The target is Dehydrogenase/reductase SDR family member 6.

Target sequence: MASPTGRLSGKRCMVTAAAQGIGRATVEAFLREGAALVVAVDINAEKLNELTSDRVVRRVLDVRDGEGIKALAMDHPDIDVLFNCAG

Starting nanobody, numbered sequentially along the chain: QVQLVESGGGLVQAGGSLRLSCAASGRIFSIYDMGWFRQAPGKEREFVAVVQGYDGREDYAHSVKGRFTISRDNAKNTVYLQMNSLKPEDTAVYYCAVILDVLNRAGVRYWGQGTQVTVSS

Modelled complex:
């Protein structure tokens, strides 16, 4: 059940703490709303790999690592929407 | 930006060995999955090996498993490909790559310029 004209159609999104809980639900919602790409960031590689959509890019990273966050931003410079679920 | 420079290619006889190196310039090497791809003349570029940044897990193309070993040295920002028992079919340009997600179509973010490996019979 795709929504080609959803609120996020064509948008490139990033979600932190994306492997479970609110973050995971947000990834799924962004895909439903037509996001062209969702960068899903979490420390838990095993849980993150359960997100199998070809529109998801899975990044294993501890968001408390400031140098890691800088590299993530450099690798994905064209993010339209950021959902920061990590506390 | 990440720049990747391969070295160690050359001409070797079948059954021989070669070690490729890829030096990466950049801030954080250890967060990237690092891989090797190869392209023989007239063929599409194909996956050879990857080593994951997070847990060091390795994976290999079936055609090279048991003969090639990928490794990384995060202190030197370098990834290696040890190639043993080389066959003429291994002849190709070998490319180092940064792979952001091995399960996604946009998996390779940065490519090296390549190093030629030629295996003669």
């Amino acid at each position: 059940m795709a929504s080609p004209t959803g609120r996020l159609s064509g948008k490139r999104c990033m979600v932190t703490a994306a492997a479970q809980g609110i973050g995971r639900a947000t990834v799924e919602a962004f895909l439903r709303e037509g996001a062209a790409l969702v960068v899903a960031v979490d420390i838990n590689a095993e849980k993150l790999n359960e997100l199998t959509s070809d529109r998801v890019v899975r990044r294993v990273l501890d968001v408390r690592d400031g140098e890691g966050i800088k590299a993530l931003a450099m690798d994905h410079p064209d993010i339209d929407v950021l959902f920061n679920c990590a506390g | 930006q990440v720049q990747l420079v391969e070295s160690g290619g050359g001409l070797v006889q079948a059954g021989g060995s070669l070690r490729l190196s890829c030096a990466a310039s950049g801030r954080i090497f250890s967060i990237y999955d690092m891989g090797w791809f190869r392209q023989a003349p007239g063929k599409e570029r194909e996956f050879v090996a990857v080593v994951q940044g997070y847990d060091g897990r390795e994976d290999y193309a079936h055609s090279v498993k048991g003969r090639f070993t990928i490794s990384r040295d995060n202190a030197k920002n370098t990834v290696y490909l040890q190639m043993n028992s080389l066959k003429p079919e291994d002849t190709a340009v070998y490319y180092c790559a940064v792979i952001l997600d091995v399960l996604n179509r946009a998996g390779v973010r940065y490519w090296g310029q390549g190093t030629q490996v030629t295996v003669s019979s």

However plausible they look, the structures and binding effects described here are computed predictions, not measurements.

What happens if L103, in the nanobody's CDR3 loop, becomes isoleucine? The starting design has no reliable modelled position on the target, so the leucine has no known partners. L103I is predicted to bind worse. The mutant cannot be placed reliably either, which leaves the result unexplained, and the starting design remains the running best.

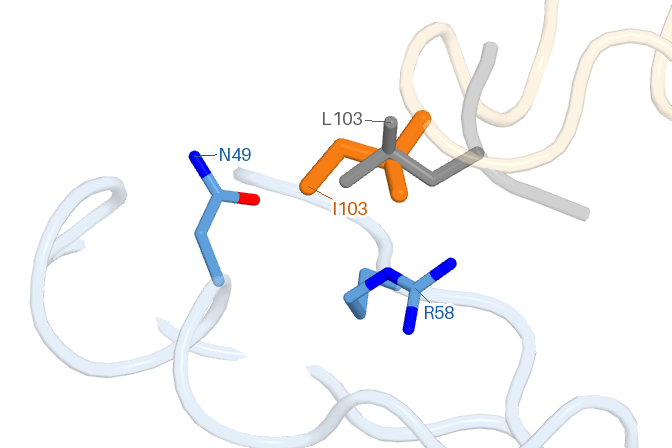
L103I near target N49 and R58, with the old side chain in gray, the new one in orange and the target's residues in blue. Each close-up shows one of several predicted models, with close polar atoms joined by dashes; the text goes by what most predictions agree on, which may be fewer bonds.

How does Y32F fare, removing a hydroxyl group from CDR1? No contacts can be assigned to the tyrosine in the starting design. The mutation is disfavored by the calculation, and with the binding mode still uncertain, the loss cannot be traced to a particular bond.

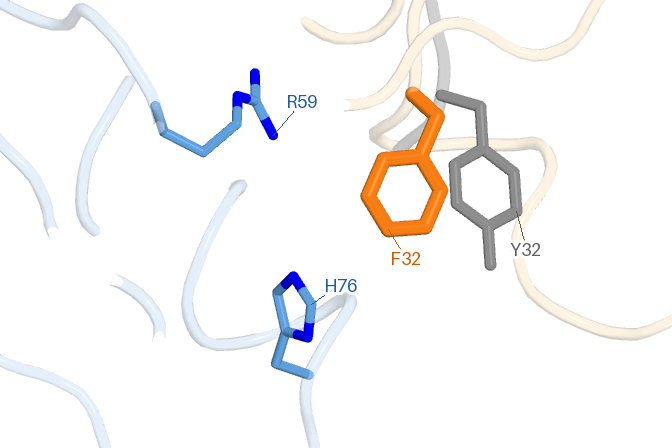
Y32F with target R59 and H76, the old binder laid onto the new pose.

What does the same swap do in CDR3, as Y110F? This tyrosine's partners are also unknown. Predicted binding stays about the same. The complex is still poorly defined, and the mutation is not kept.

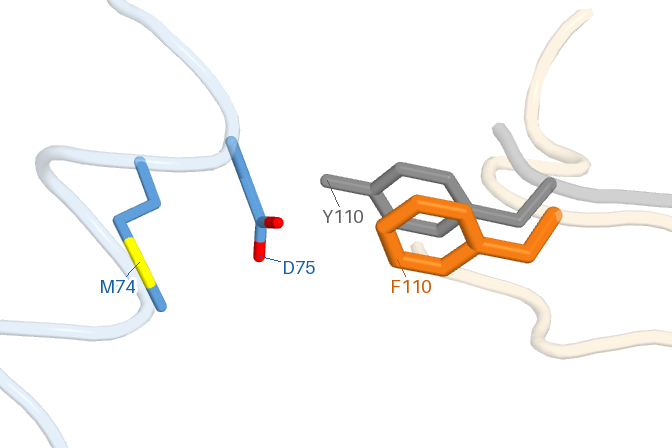
Y110F with target M74 and D75.

What about R109F, which trades a positive charge in CDR3 for an aromatic ring? Again, there is no dependable picture of what the old residue touches. The mutation is expected to reduce affinity. No clear interface emerges to show why, so the starting design stands.

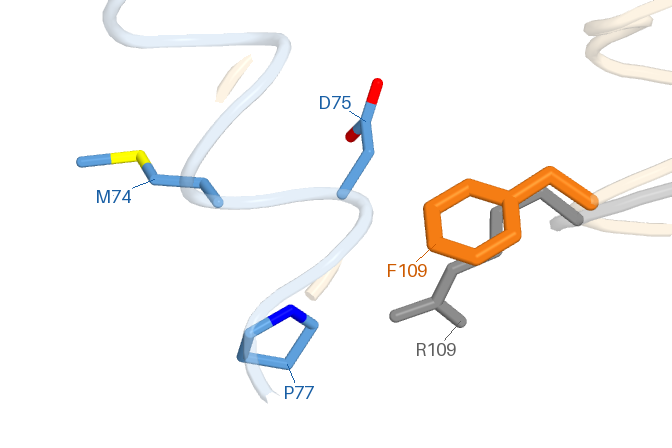
R109F with target M74, D75 and P77.

Does it matter if a CDR3 glycine acquires a side chain, as in G107V? G107 has no contacts that can be trusted. The mutant is predicted to bind far better and becomes the running best. The nanobody can now be placed on the target, yet V107 makes no consistent contact with it. The effect may be indirect: valine allows fewer backbone conformations than glycine and could steady the loop.

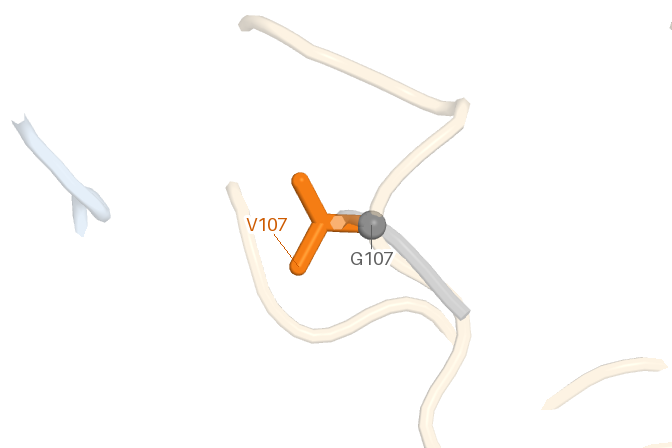
G107V, with no target residue close enough to be drawn.

With V107 carried forward, what comes of D33P in CDR1? The aspartate has no lasting contact with the target. This mutation is strongly favored by the calculation and joins the running best. P33 has no regular partner either, but the interface shifts elsewhere. Binder R27 now rests against target M74, and binder L100 against target V57 and H76. R27 also loses its unfavorable closeness to the like charge of target K70, while a salt bridge between binder R57 and target E46 disappears. Proline's rigidity, or the removal of a charge, may help the loops sit differently.

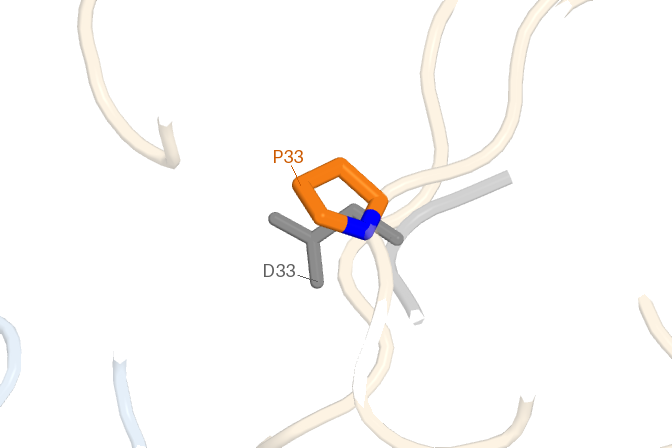
D33P, with no target residue near enough to appear.

How does CDR3 respond to D101E, which lengthens an acid by one carbon? D101 lies against target V57 and R58, forming both a salt bridge with R58 and a hydrogen bond to its backbone. The mutation is expected to reduce affinity sharply. The nanobody no longer has a well-defined position. Since the charge is unchanged, the reach of the side chain probably matters.

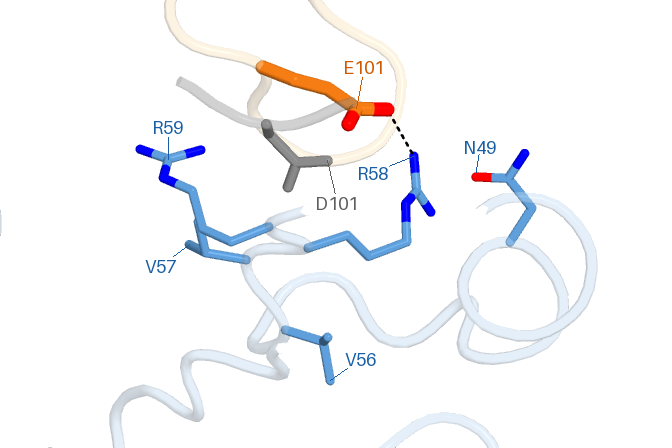
D101E with target N49, V56, V57, R58 and R59.

What does Y54L do in CDR2? The tyrosine covers target A45 and V60, two small nonpolar residues. With leucine here, the nanobody is predicted to bind far worse. L54 keeps V60 but loses A45, suggesting that it takes something like the long, flat tyrosine to span the gap between the target's helix and strand.

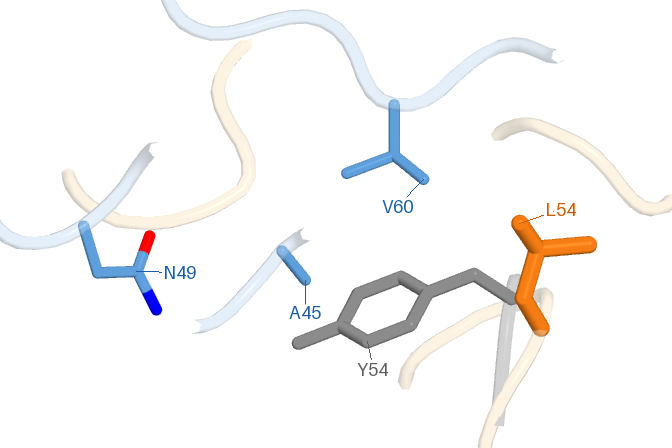
Y54L with target A45, N49 and V60.

What if binder position 103 turns polar, through L103N? In the running best, the leucine leans on target N49 and R58. The calculation disfavors this mutation. N103 retains only N49, and binder L100 leaves target V57 and H76, although binder I31 picks up target G68. Isoleucine also fares worse in the first round, so leucine's shape may count as well as its nonpolar character.

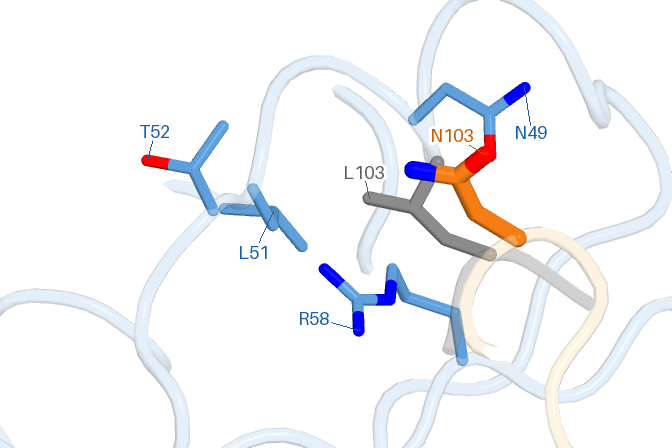
L103N with target N49, L51, T52 and R58.

How does Y32R play out, placing a positive charge beside an acid? Y32 now sits against target D75 and hydrogen bonds to it. A large drop in affinity is predicted. R32 does form a salt bridge with D75, but binder R109 loses its own and bonds to the D75 backbone instead. Binder L100 also slips off target V57 and H76, while binder I31 meets target G68. The two arginines seem to compete for one carboxylate.

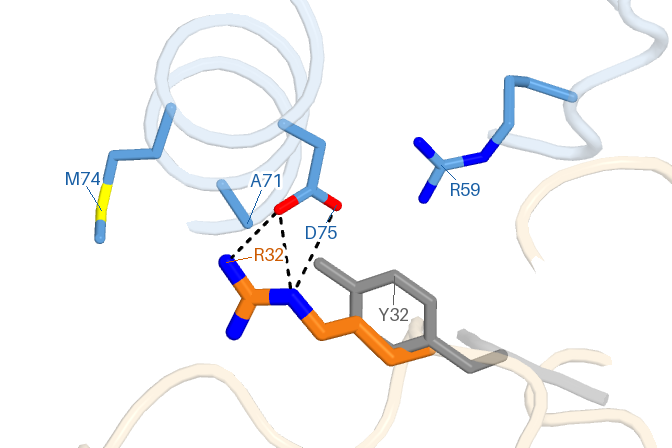
Y32R with target R59, A71, M74 and D75.

And what is the effect of R109H? The arginine presses against target D75 and forms a salt bridge with it. Histidine is strongly disfavored by the calculation. H109 still touches D75 and makes a hydrogen bond, and binder L103 gains target T52, but the salt bridge is gone. Histidine is mostly neutral at physiological pH, so the missing charge is a likely cause, which would also fit R109F.

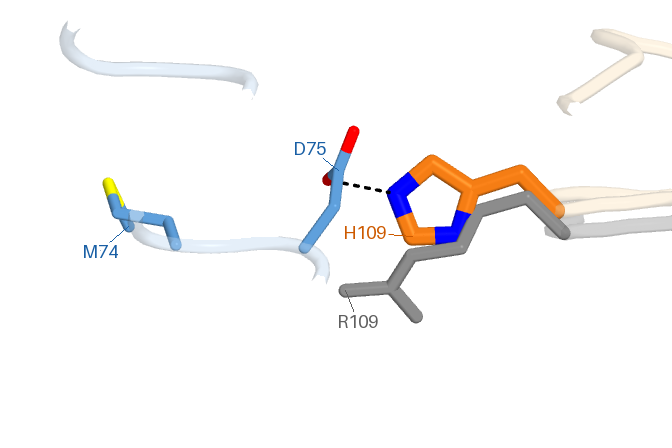
R109H with target M74 and D75.

Where does a proline in CDR2 lead, with Y54P? The tyrosine it replaces bridges target A45 and V60. This variant is predicted to bind worse. Like leucine, proline reaches only V60. Elsewhere, binder L103 gains target T52, and binder L100 loses target V57 and H76. Both replacements at position 54 give up A45, supporting the idea that tyrosine's reach is useful.

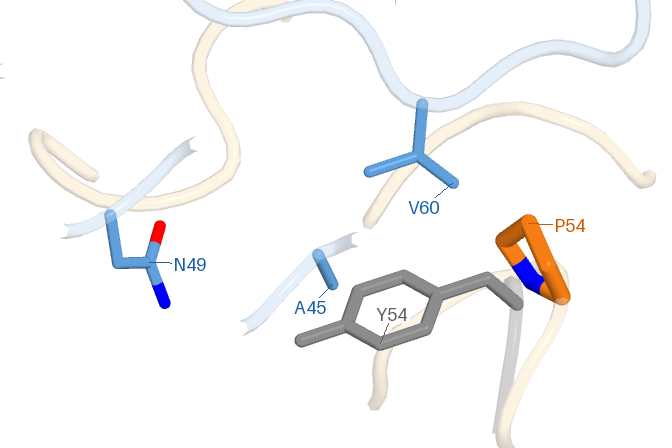
Y54P with target A45, N49 and V60.

What follows from D101L, which puts a nonpolar side chain of similar shape in place of the acid? D101 touches target V57 and holds R58 by both side chain and backbone. Predicted affinity falls steeply. No reliable complex remains to inspect, but leucine can supply neither the salt bridge nor the side-chain hydrogen bond, a plausible reason for the loss.

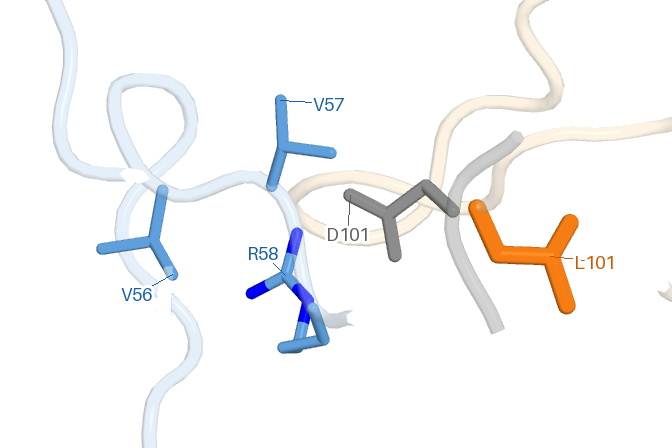
The D101L variant laid onto the earlier design's pose, with target V56, V57 and R58.

Suppose that side chain is removed altogether, in D101G? The starting point is the same aspartate, nestled against target V57 and paired with R58. Glycine is heavily disfavored by the calculation, and the binding mode again becomes uncertain. Taken together, glutamate, leucine and glycine suggest that this position needs a negative charge held at aspartate's length.

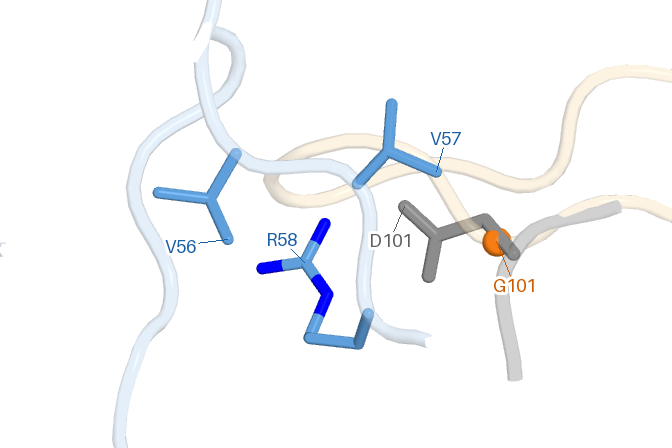
The D101G variant laid onto the earlier design's pose, beside target V56, V57 and R58.

How does the neighboring position take an aromatic ring, in L100F? L100 fits among target V57, R59, D75 and H76, and its backbone hydrogen bonds to R59. The mutant is predicted to bind far worse. It has no dependable placement, so its contacts cannot be read. Phenylalanine may be too bulky or too rigid for the space that leucine occupies.

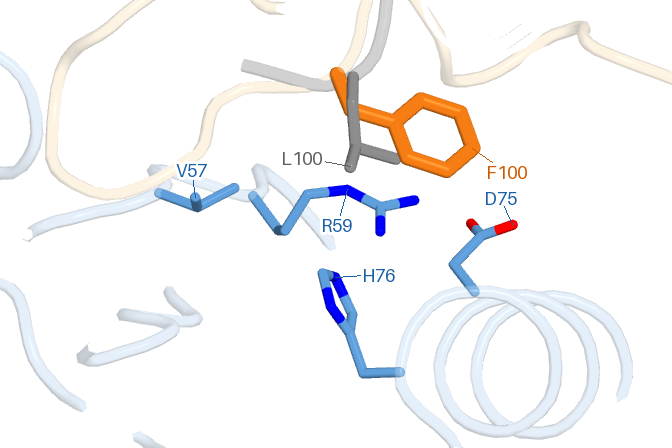
The L100F variant laid onto the earlier design's pose, with target V57, R59, D75 and H76.

What does one extra carbon do in CDR3, with V102I? The valine touches target R58 and V60 and shares a backbone-to-backbone hydrogen bond with R58. The mutation is expected to enhance affinity, and it joins G107V and D33P in the running best. I102 keeps those interactions and extends to target A45, L48 and N49. Binder L100 loses target V57 and H76, and binder D101 loses its hydrogen bond to the R58 backbone. Fuller packing between the target's strand and helix appears to outweigh these costs.

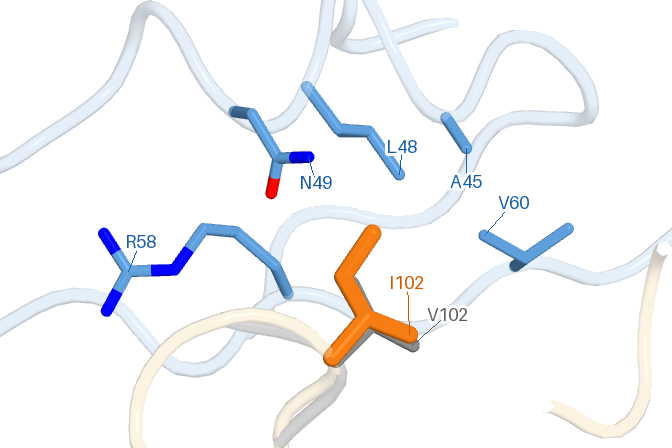
V102I with target A45, L48, N49, R58 and V60.

On this new background, how does Y32K behave? The tyrosine still contacts target D75 and hydrogen bonds to it. Lysine is expected to reduce affinity greatly. K32 forms a salt bridge with D75 but lies close to the positive target R59. Meanwhile, binder R27 loses its bridge to D75, and binder L100 loses its backbone hydrogen bond to R59. As with arginine, the added charge seems to displace an existing pairing. The earlier Y32F result hints that tyrosine's hydroxyl matters too.

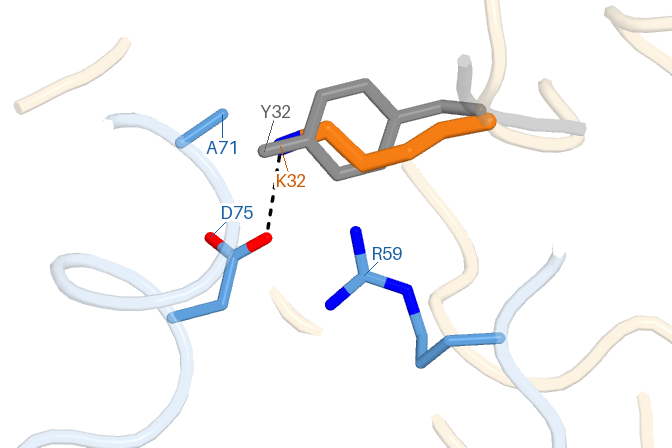
Y32K with target R59, A71 and D75.

The best design overall is D33P+V102I+G107V. It is predicted to bind far better than the starting nanobody, and its interface is modelled with confidence.

Final sequence: QVQLVESGGGLVQAGGSLRLSCAASGRIFSIYPMGWFRQAPGKEREFVAVVQGYDGREDYAHSVKGRFTISRDNAKNTVYLQMNSLKPEDTAVYYCAVILDILNRAVVRYWGQGTQVTVSS

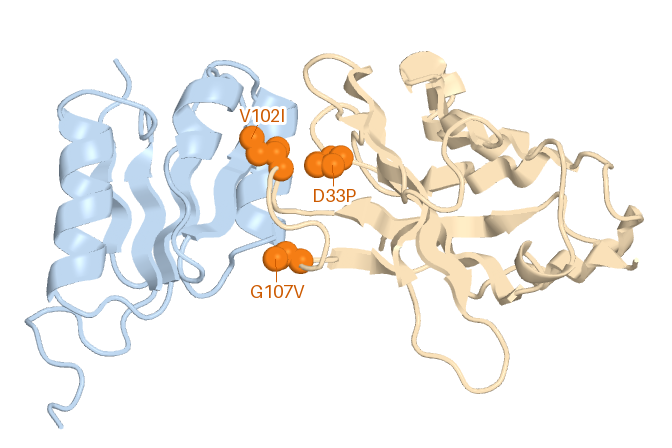
The whole final complex, with the target in pale blue, the binder in pale orange and the side chains of D33P+V102I+G107V as orange spheres.

So what does this target want from a binder? The predictions favor a CDR3 that runs along the target strand from V57 to V60, with backbone hydrogen bonds from binder L100 to target R59 and from binder I102 to target R58. Among the side chains tried, they prefer leucine at binder position 100, a short aspartate at 101 to pair with R58, isoleucine at 102 to reach the adjacent helix, and leucine at 103 against R58. In CDR2, they favor a tyrosine at 54 that spans target A45 and V60.

The other modelled anchor is target D75, which takes salt bridges from binder R27 and R109 and a hydrogen bond from the neutral Y32. Along the same target helix, binder I28 and I31 touch E67 and G68, though neither is tested by mutation. Proline at binder position 33 and valine at 107 bring the largest predicted gains without steady contact, perhaps by shaping their loops.

The calculations argue against changing the length or charge of binder D101, putting a bulky ring at 100, shortening Y54, swapping out L103 or removing the charge at 109. They also disfavor a positive residue at 32, where a new salt bridge to target D75 comes at the expense of one already there.